Student: The target is a STAS-like domain-containing protein from Morganellaceae: MDYVIKLADFTKTPMGRFISDSKSNSGEAFREEVIIPALNANNSIIINLDDVKFAIGSSFLEESIGGLIRLKGFTEEDIRKRIKIESSNEIYKLLIDKYIKIAEGIRVNKKGSE
The starting binder is this nanobody: QVQLQESGGGLVQPGGSLTLSCAASGYTQSEHISGWFRQAPGKENEGVAAISPDGTRTTYADSVKGRFTISRDNAKDTVYLRMNSLKPEDTAIYYCASVEEDFDSNENYFYWGQGTQVTVSS

Folding the sequences together gives this model.
């Protein structure tokens, strides 16, 4: 049974990367305070991106989802199995797909260089 | 000066087919994620499909899966939407869009075409 996170319940203006930039609007805050607790409590989750006031920032998307792979120990396989993105804007689905791929590449290269 | 221009709309009977085209000028569309959106009268704009720059990854709204196909011809800097099995509910203005990412400004810049009308009616 999938747990639904609505981005719009976290912020209407998702436009920051780090908590130091904006605690209430940042991708880091969304990852740490909403996504990770939801993943700890559920096998899979849905993140719905609709109903925000402005375009979702590129740094917000990369930090919130890509940061799971870069910083929190998830692999691309983990993310694709456990997180489904819902959006009325199909471009966001492909942007997130791109950020997952980039973060996985960073993860694999870091492992290979050690 | 970026311009996206849709073409190929028109009037078609239910069950019919159309192919929409989106040509870019002043912009290398082939380096960016692109998509199709539609707006029916009195409704909000909704995404229909999106395609990666190299064409290998696509997404579709559930309402069009199996009926619509997004594709691109990067030699022509053009993105297509092939629409089959059209229904009255598909009646809308269809817009081409492309996104330019800017991580320094923390923004995504969307470029939009002017739209092409698709009407599905007998």
């Amino acid at each position: 049974m999938d747990y639904v996170i609505k981005l719009a319940d976290f912020t209407k203006t998702p436009m920051g990367r780090f908590i130091s930039d904006s605690k209430s609007n940042s991708g880091e805050a969304f990852r740490e305070e909403v996504i990770i607790p939801a993943l700890n409590a559920n096998n899979s989750i849905i993140i719905n991106l609709d109903d925000v006031k402005f375009a979702i920032g590129s740094s917000f998307l990369e930090e919130s989802i890509g940061g799971l792979i870069r910083l929190k120990g998830f692999t691309e396989e983990d993310i694709r199995k456990r997180i489904k993105i819902e959006s009325s804007n199909e471009i966001y689905k492909l942007l997130i797909d791109k950020y997952i791929k980039i973060a996985e590449g960073i993860r694999v290269n870091k492992k290979g260089s050690e | 000066q970026v311009q996206l221009q849709e073409s190929g709309g028109g009037l078609v009977q239910p069950g019919g087919s159309l192919t929409l085209s989106c040509a870019a000028s002043g912009y290398t569309q082939s380096e960016h994620i692109s998509g199709w959106f539609r707006q029916a009268p009195g409704k909000e704009n909704e995404g229909v499909a999106a395609i990666s720059p190299d064409g290998t990854r696509t997404t579709y709204a559930d309402s069009v899966k199996g009926r619509f196909t997004i594709s691109r011809d990067n030699a022509k800097d053009t993105v297509y939407l092939r629409m089959n099995s059209l229904k009255p509910e598909d009646t809308a203005i269809y817009y081409c869009a492309s996104v330019e990412e800017d991580f320094d400004s923390n923004e995504n810049y969307f470029y939009w075409g002017q739209g092409t009308q698709v009407t599905v009616s007998s």

Tutor: The structures are models, and every effect on binding is a computed estimate untested by experiment.

Student: Numbering each chain sequentially, what does S34→M do to the nanobody?

Tutor: S34, in CDR1, only grazes the target's I91. With methionine, predicted binding is greatly reduced. No reliable pose emerges, and such a faint contact explains little, though the longer side chain might disturb the nanobody's own packing. The starting design stays the parent.

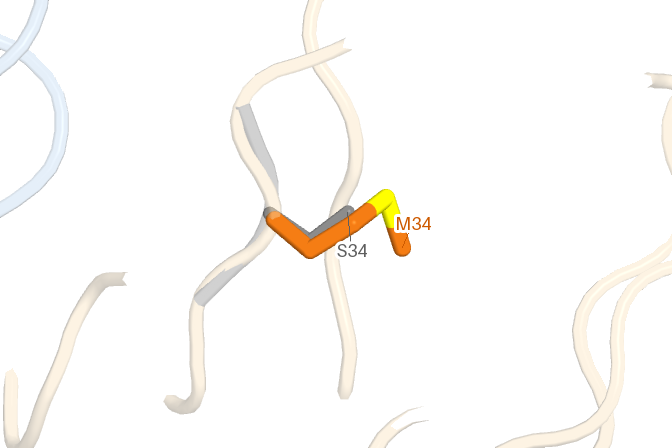
S34→M is overlaid on the parent's pose with no target residue near enough to draw; close-ups show old side chains gray, new ones orange and target residues blue. Each close-up shows one of several predicted models, with close polar atoms joined by dashes; the text follows the consensus of the predictions, so the two can differ.

Student: What about T59→H + N106→L?

Tutor: T59, in CDR2, hydrogen-bonds to the target's E90 and rests on its L94. N106, in CDR3, lies against the target's M15 and S59, hydrogen-bonding to both. The mutant is predicted to bind much more weakly, and its placement is uncertain. Lost hydrogen bonds could matter, but I can't separate the two mutations.

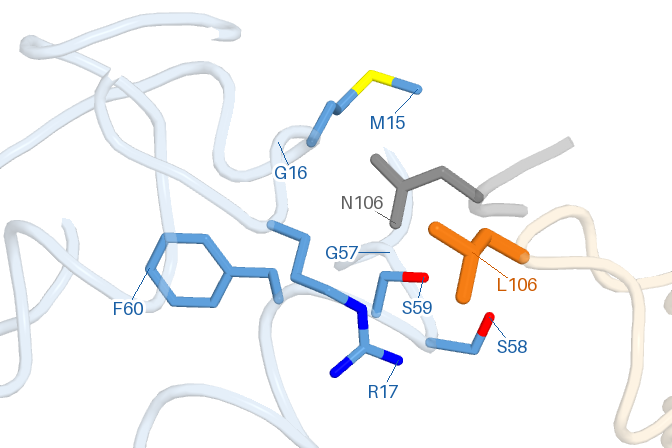
N106→L is overlaid on the parent's pose near target residues M15, G16 and S59.

Student: And N106→H alone?

Tutor: This replaces the same amide that bonds to the target's M15 and S59. Predicted binding is sharply reduced, with no dependable pose. The ring may fit poorly in the loop as this parent holds it.

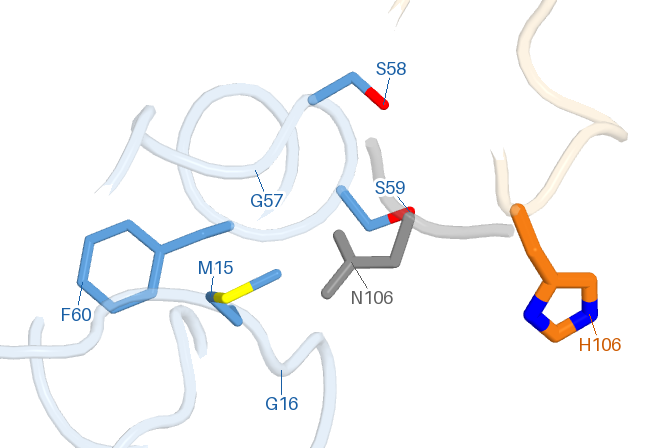
N106→H is overlaid on the parent's pose beside target residues M15, G16 and S59.

Student: How does Y109→K fare?

Tutor: Y109, in CDR3, has no consistent contact with the target. Still, the mutant is predicted to bind far worse and cannot be placed with confidence. The contacts don't explain this.

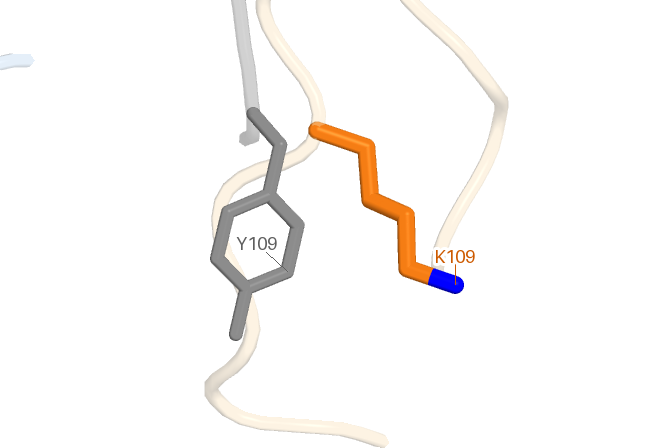
Y109→K is overlaid on the parent's pose, with no target residue close enough to show.

Student: What happens with R57→K + F103→L?

Tutor: R57, in CDR2, forms a salt bridge with the target's D97 and leans on its K101, close to the like charges of that lysine and R80. F103, in CDR3, lies against the target's S58, S59 and Y99, with a backbone hydrogen bond to S59. Predicted binding is reduced. The pose is unresolved, and either mutation could be responsible.

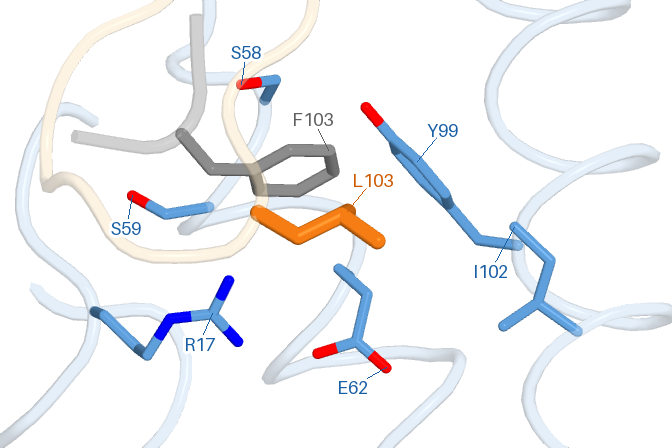
F103→L is shown with target residues including S58, S59 and Y99.

Student: What does S52→T + E101→R give?

Tutor: S52, in CDR2, just brushes the target's L94. E101, in CDR3, pairs with the target's K98, hydrogen-bonds to its Y99 and touches L95. This mutant is predicted to bind far more weakly, without a trustworthy pose. Putting a positive charge opposite K98 is a plausible cause, although the threonine may contribute.

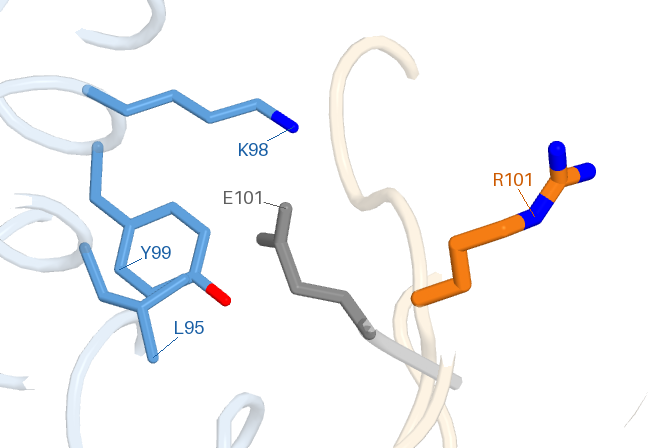
E101→R is shown with target residues L95, K98 and Y99.

Student: And G35→P + R57→P?

Tutor: G35, in CDR1, makes only glancing contact with the target's I91, while R57 holds the bridge to D97. Predicted binding is heavily reduced, and no clear arrangement is found. Proline restricts the backbone and removes its amide hydrogen, so either mutation might distort the nanobody.

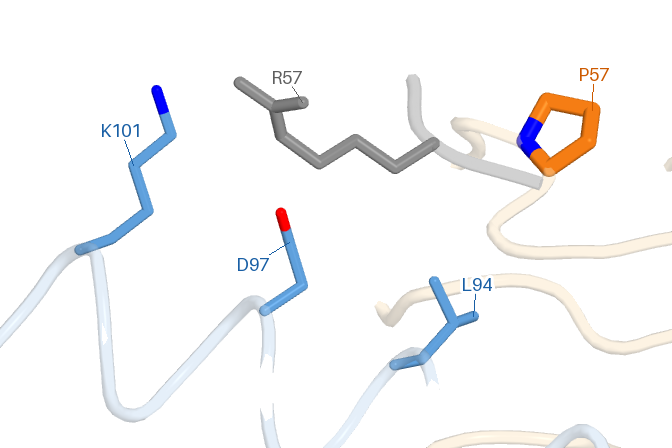
R57→P is overlaid on the parent's pose near target residues L94, D97 and K101.

Student: What if the only mutation is G35→D?

Tutor: That adds a charged side chain where glycine skims the target's I91. The mutant is predicted to bind much worse. Its pose is unreliable, but the position may have little room, especially for a charge beside a hydrophobic residue.

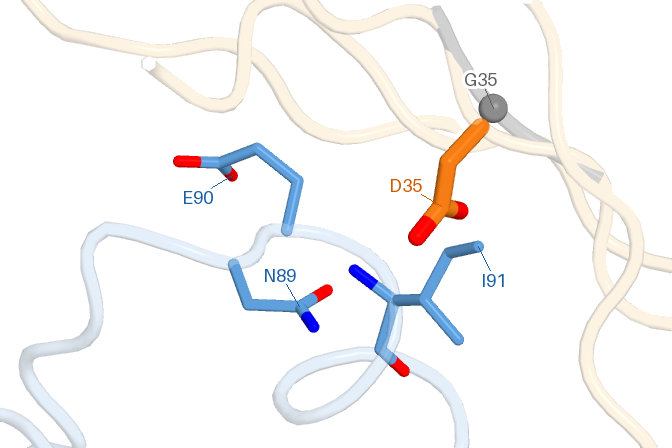
G35→D is overlaid on the parent's pose near target residues N89, E90 and I91.

Student: What does F103→L do by itself?

Tutor: It removes the ring lying on the target's S58, S59 and Y99. Predicted binding is reduced, and the placement is doubtful. Leucine is also hydrophobic, so the ring's size or flat face probably matters.

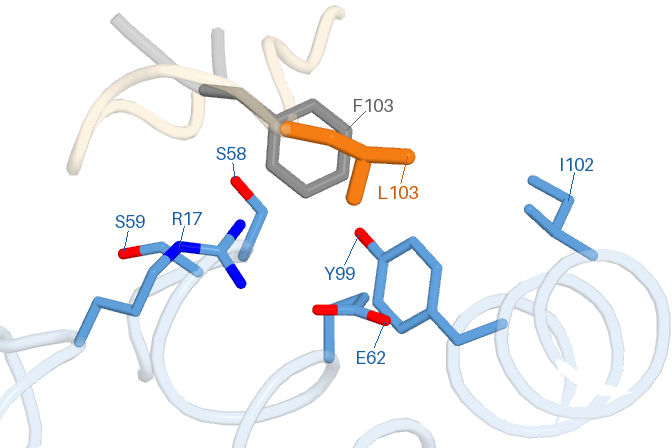
F103→L is shown among target residues S58, S59, E62 and Y99.

Student: How about R57→I?

Tutor: The arginine reaches the target's D97 and K101. With isoleucine, the nanobody is predicted to bind more weakly and has no settled pose. An uncharged side chain avoids repulsion from K101 but cannot pair with D97, which may be the greater cost.

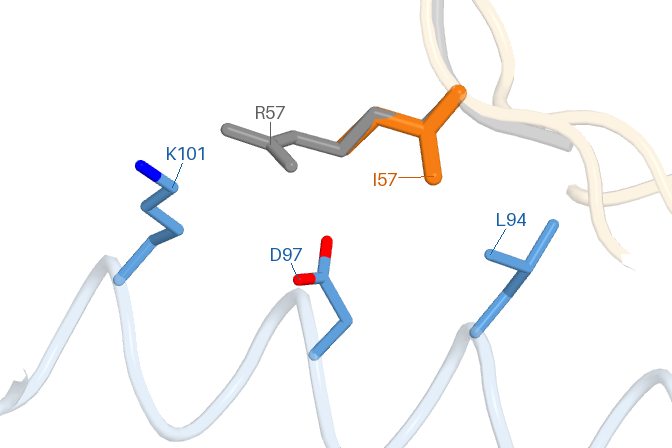
R57→I is overlaid on the parent's pose beside target residues L94, D97 and K101.

Student: And R57→K alone?

Tutor: This keeps a positive charge at the position facing the target's D97. Predicted binding is greatly reduced, with the pose again in doubt, so charge alone seems insufficient. Oddly, the loss is larger than when F103→L accompanies it, and the contacts don't say why.

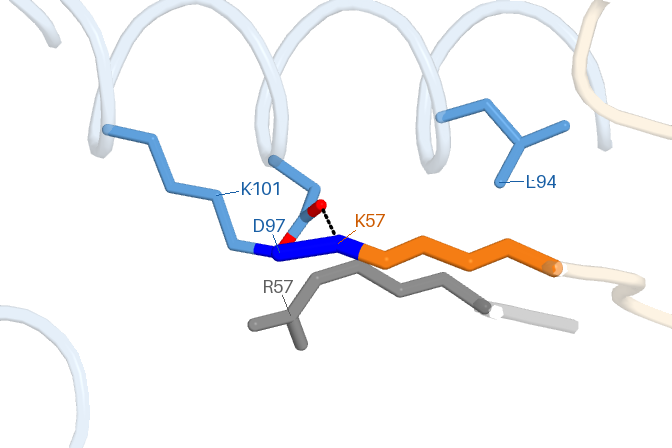
R57→K is shown with target residues L94, D97 and K101.

Student: What comes of T59→L + V99→I?

Tutor: T59 contacts the target's E90 and L94, and V99, in CDR3, sits against its I91 and L95. The pair is predicted to bind far worse, with no convincing pose. Leucine cannot hydrogen-bond to E90 and isoleucine may crowd the hydrophobic patch, but neither effect is isolated.

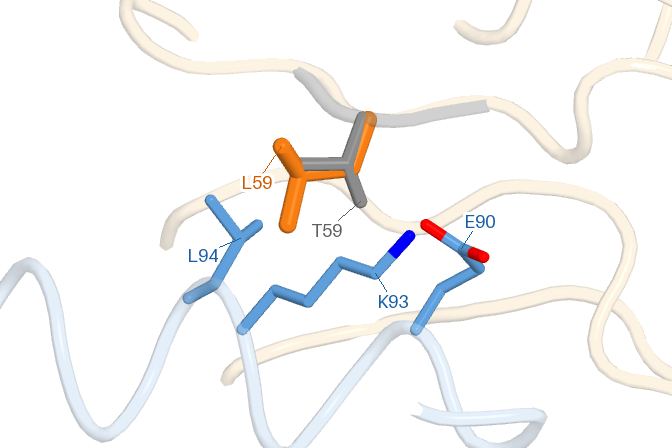
T59→L is overlaid on the parent's pose near target residues E90, K93 and L94.

Student: What about R57→K + N108→L?

Tutor: R57 bridges to the target's D97. N108, in CDR3, hydrogen-bonds to the backbone of the target's I56 and touches S58. Predicted binding is essentially unchanged, so the starting design remains the parent. K57 loses the bridge but stays near the target's K101, while L108 trades its hydrogen bond for packing on Y92 and L95, still touching S58. The binder's N106 gains backbone bonding to S58, and V99, E101 and F103 lose some packing. Since lysine alone fares so poorly, the leucine appears to compensate, perhaps through its hydrophobic contacts.

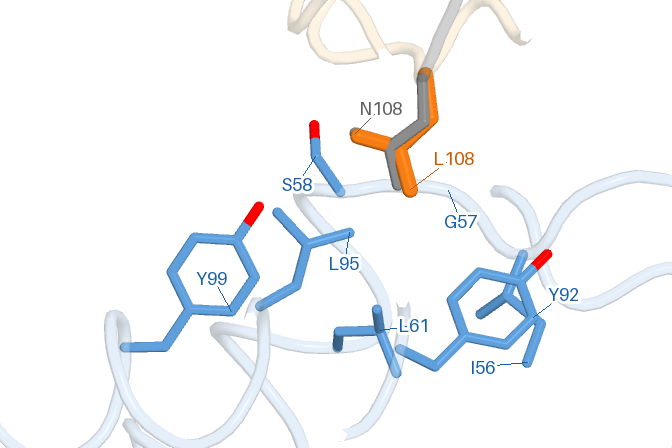
N108→L is shown with target residues including I56, S58, Y92 and L95.

Student: And R57→Y + F110→Y?

Tutor: R57 has its partner in the target's D97, and F110, in CDR3, nestles against the target's A55, I91 and Y92. Predicted binding is strongly reduced, and the complex is poorly defined. The lost charge or a hydroxyl entering a largely nonpolar site could each explain it.

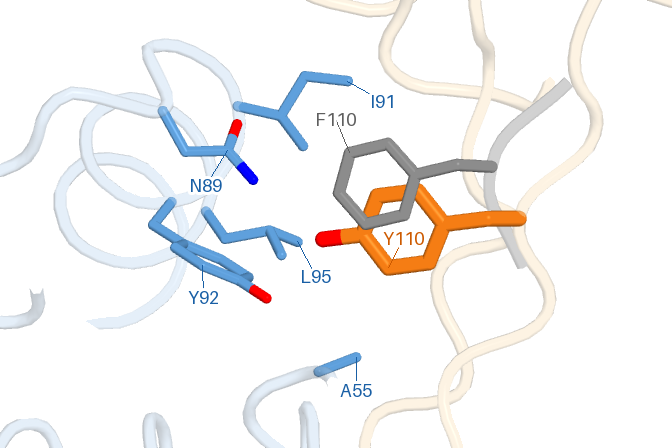
F110→Y is shown with target residues including A55, I91 and Y92.

Student: What does P53→E + D104→G do?

Tutor: Neither P53, in CDR2, nor D104, in CDR3, touches the target consistently. Predicted binding is improved, and this mutant becomes the parent. E53 forms a salt bridge with the target's K98, while G104 has no steady partner. The binder's N108 gains contact with the target's G57 and a hydrogen bond to the S58 backbone, and N106 lets go of M15. The new bridge is an appealing explanation, but glycine may also let CDR3 settle differently.

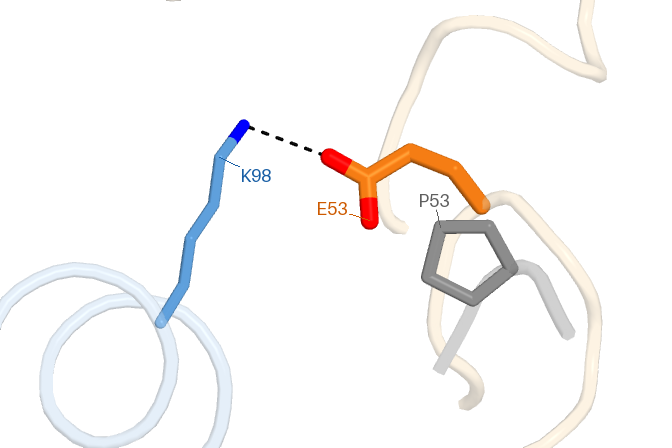
P53→E is shown with the target's K98.

Student: On that parent, how does N106→D fare?

Tutor: N106 now rests on the target's G16 and hydrogen-bonds to its S59. The mutant is predicted to bind about as well, and the parent is kept. Aspartate preserves both contacts and also packs against S59, with small shifts elsewhere. Its similar shape probably lets it do the same job.

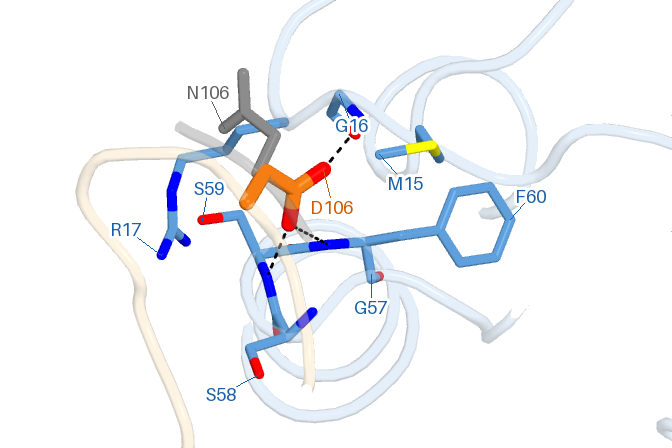
N106→D is shown with target residues including G16, R17 and S59.

Student: What about E101→P?

Tutor: E101 touches the target's S58 and L95, pairs with K98 and hydrogen-bonds to Y99. With proline, predicted binding is reduced. P101 packs on L95 and K98 but makes neither polar bond. The binder's F103 moves off the target's S58 and Y99 toward I102, and its V99 leaves I91. The glutamate likely both anchors and helps position the loop.

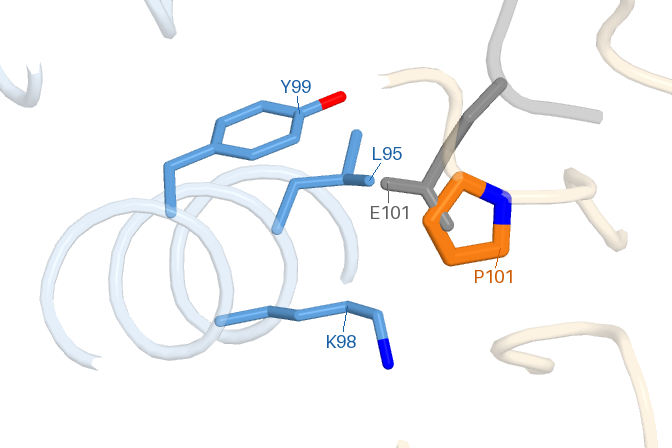
E101→P is shown near target residues L95, K98 and Y99, with the old binder overlaid on the new pose.

Student: And N106→H on the current parent?

Tutor: Here the asparagine contacts the target's G16 and S59. This time the mutant is predicted to bind more tightly, and it becomes the parent. H106 only brushes the target's M15 and G57, but the binder's D102 gains a backbone-to-backbone hydrogen bond with S58. The benefit may therefore come through loop shape. The same mutation is very costly in the starting design, so its effect depends on P53→E + D104→G, perhaps on the glycine's flexibility.

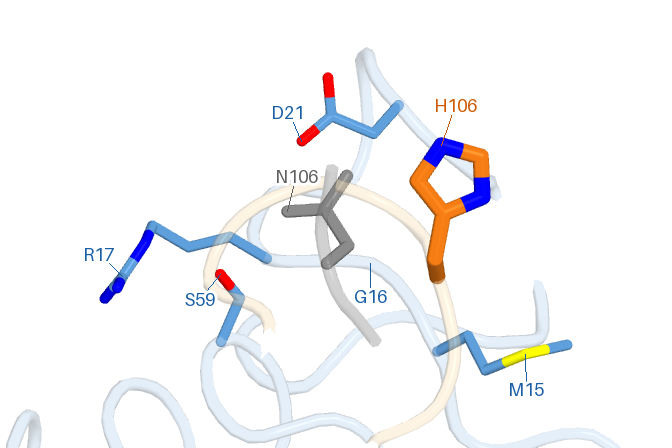
N106→H is shown with target residues including M15, G16 and S59.

Student: What happens with S105→G + Y109→K?

Tutor: S105, in CDR3, lightly touches the target's M15, G16 and D21, and Y109 has no stable contact. Predicted binding is improved, and both mutations are carried forward. G105 grazes the target's M15, G16 and S59, while K109 has no regular partner. The binder's D102 adds a backbone hydrogen bond to the target's S59 as G104 loses one, and E101 gains packing on S58 and Y99. R57 loses packing on D97 but keeps its salt bridge. CDR3 may be seating better, though neither mutation can be credited alone.

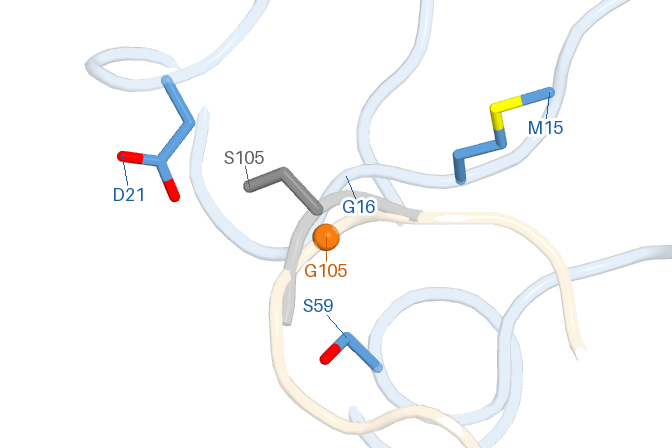
S105→G is shown with target residues M15, G16, D21 and S59.

Student: Which design comes out best overall?

Tutor: The one carrying P53→E + D104→G + S105→G + N106→H + Y109→K. It is predicted to bind far better than the start, with a confidently modeled interface.
Its sequence is: QVQLQESGGGLVQPGGSLTLSCAASGYTQSEHISGWFRQAPGKENEGVAAISEDGTRTTYADSVKGRFTISRDNAKDTVYLRMNSLKPEDTAIYYCASVEEDFGGHENKFYWGQGTQVTVSS

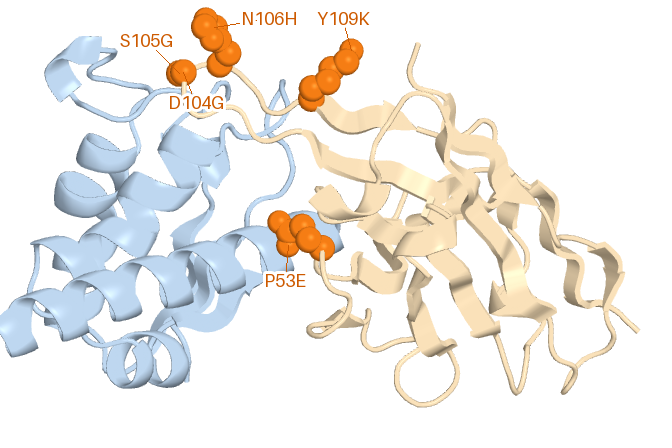
The final complex shows the target in pale blue, the binder in pale orange and the side chains that differ from the start as orange spheres.

Student: So what does this target want from a binder?

Tutor: The predictions favor nonpolar cover for the target's helical patch of I91, Y92, L94 and L95, supplied by the binder's I33, F37, A50, V99 and F110. Around it they favor matched polar partners: the binder's E101 and probably E53 for the target's K98, R57 for D97, and T59 for E90. The binder's G47 adds a backbone hydrogen bond to the target's S88.

Along the target's stretch from A55 to S59, they favor a CDR3 that hydrogen-bonds through D102, F103, E107 and N108, largely backbone to backbone or side chain to backbone, with the F103 ring against the target's Y99. Glycines at binder positions 104 and 105 may help it fit.

They disfavor methionine at binder position 34, aspartate at 35, leucine at 103, and replacing R57 or E101 without compensation. Context matters too: N106→H and Y109→K each greatly reduce predicted binding in the starting design, yet both belong to the best one.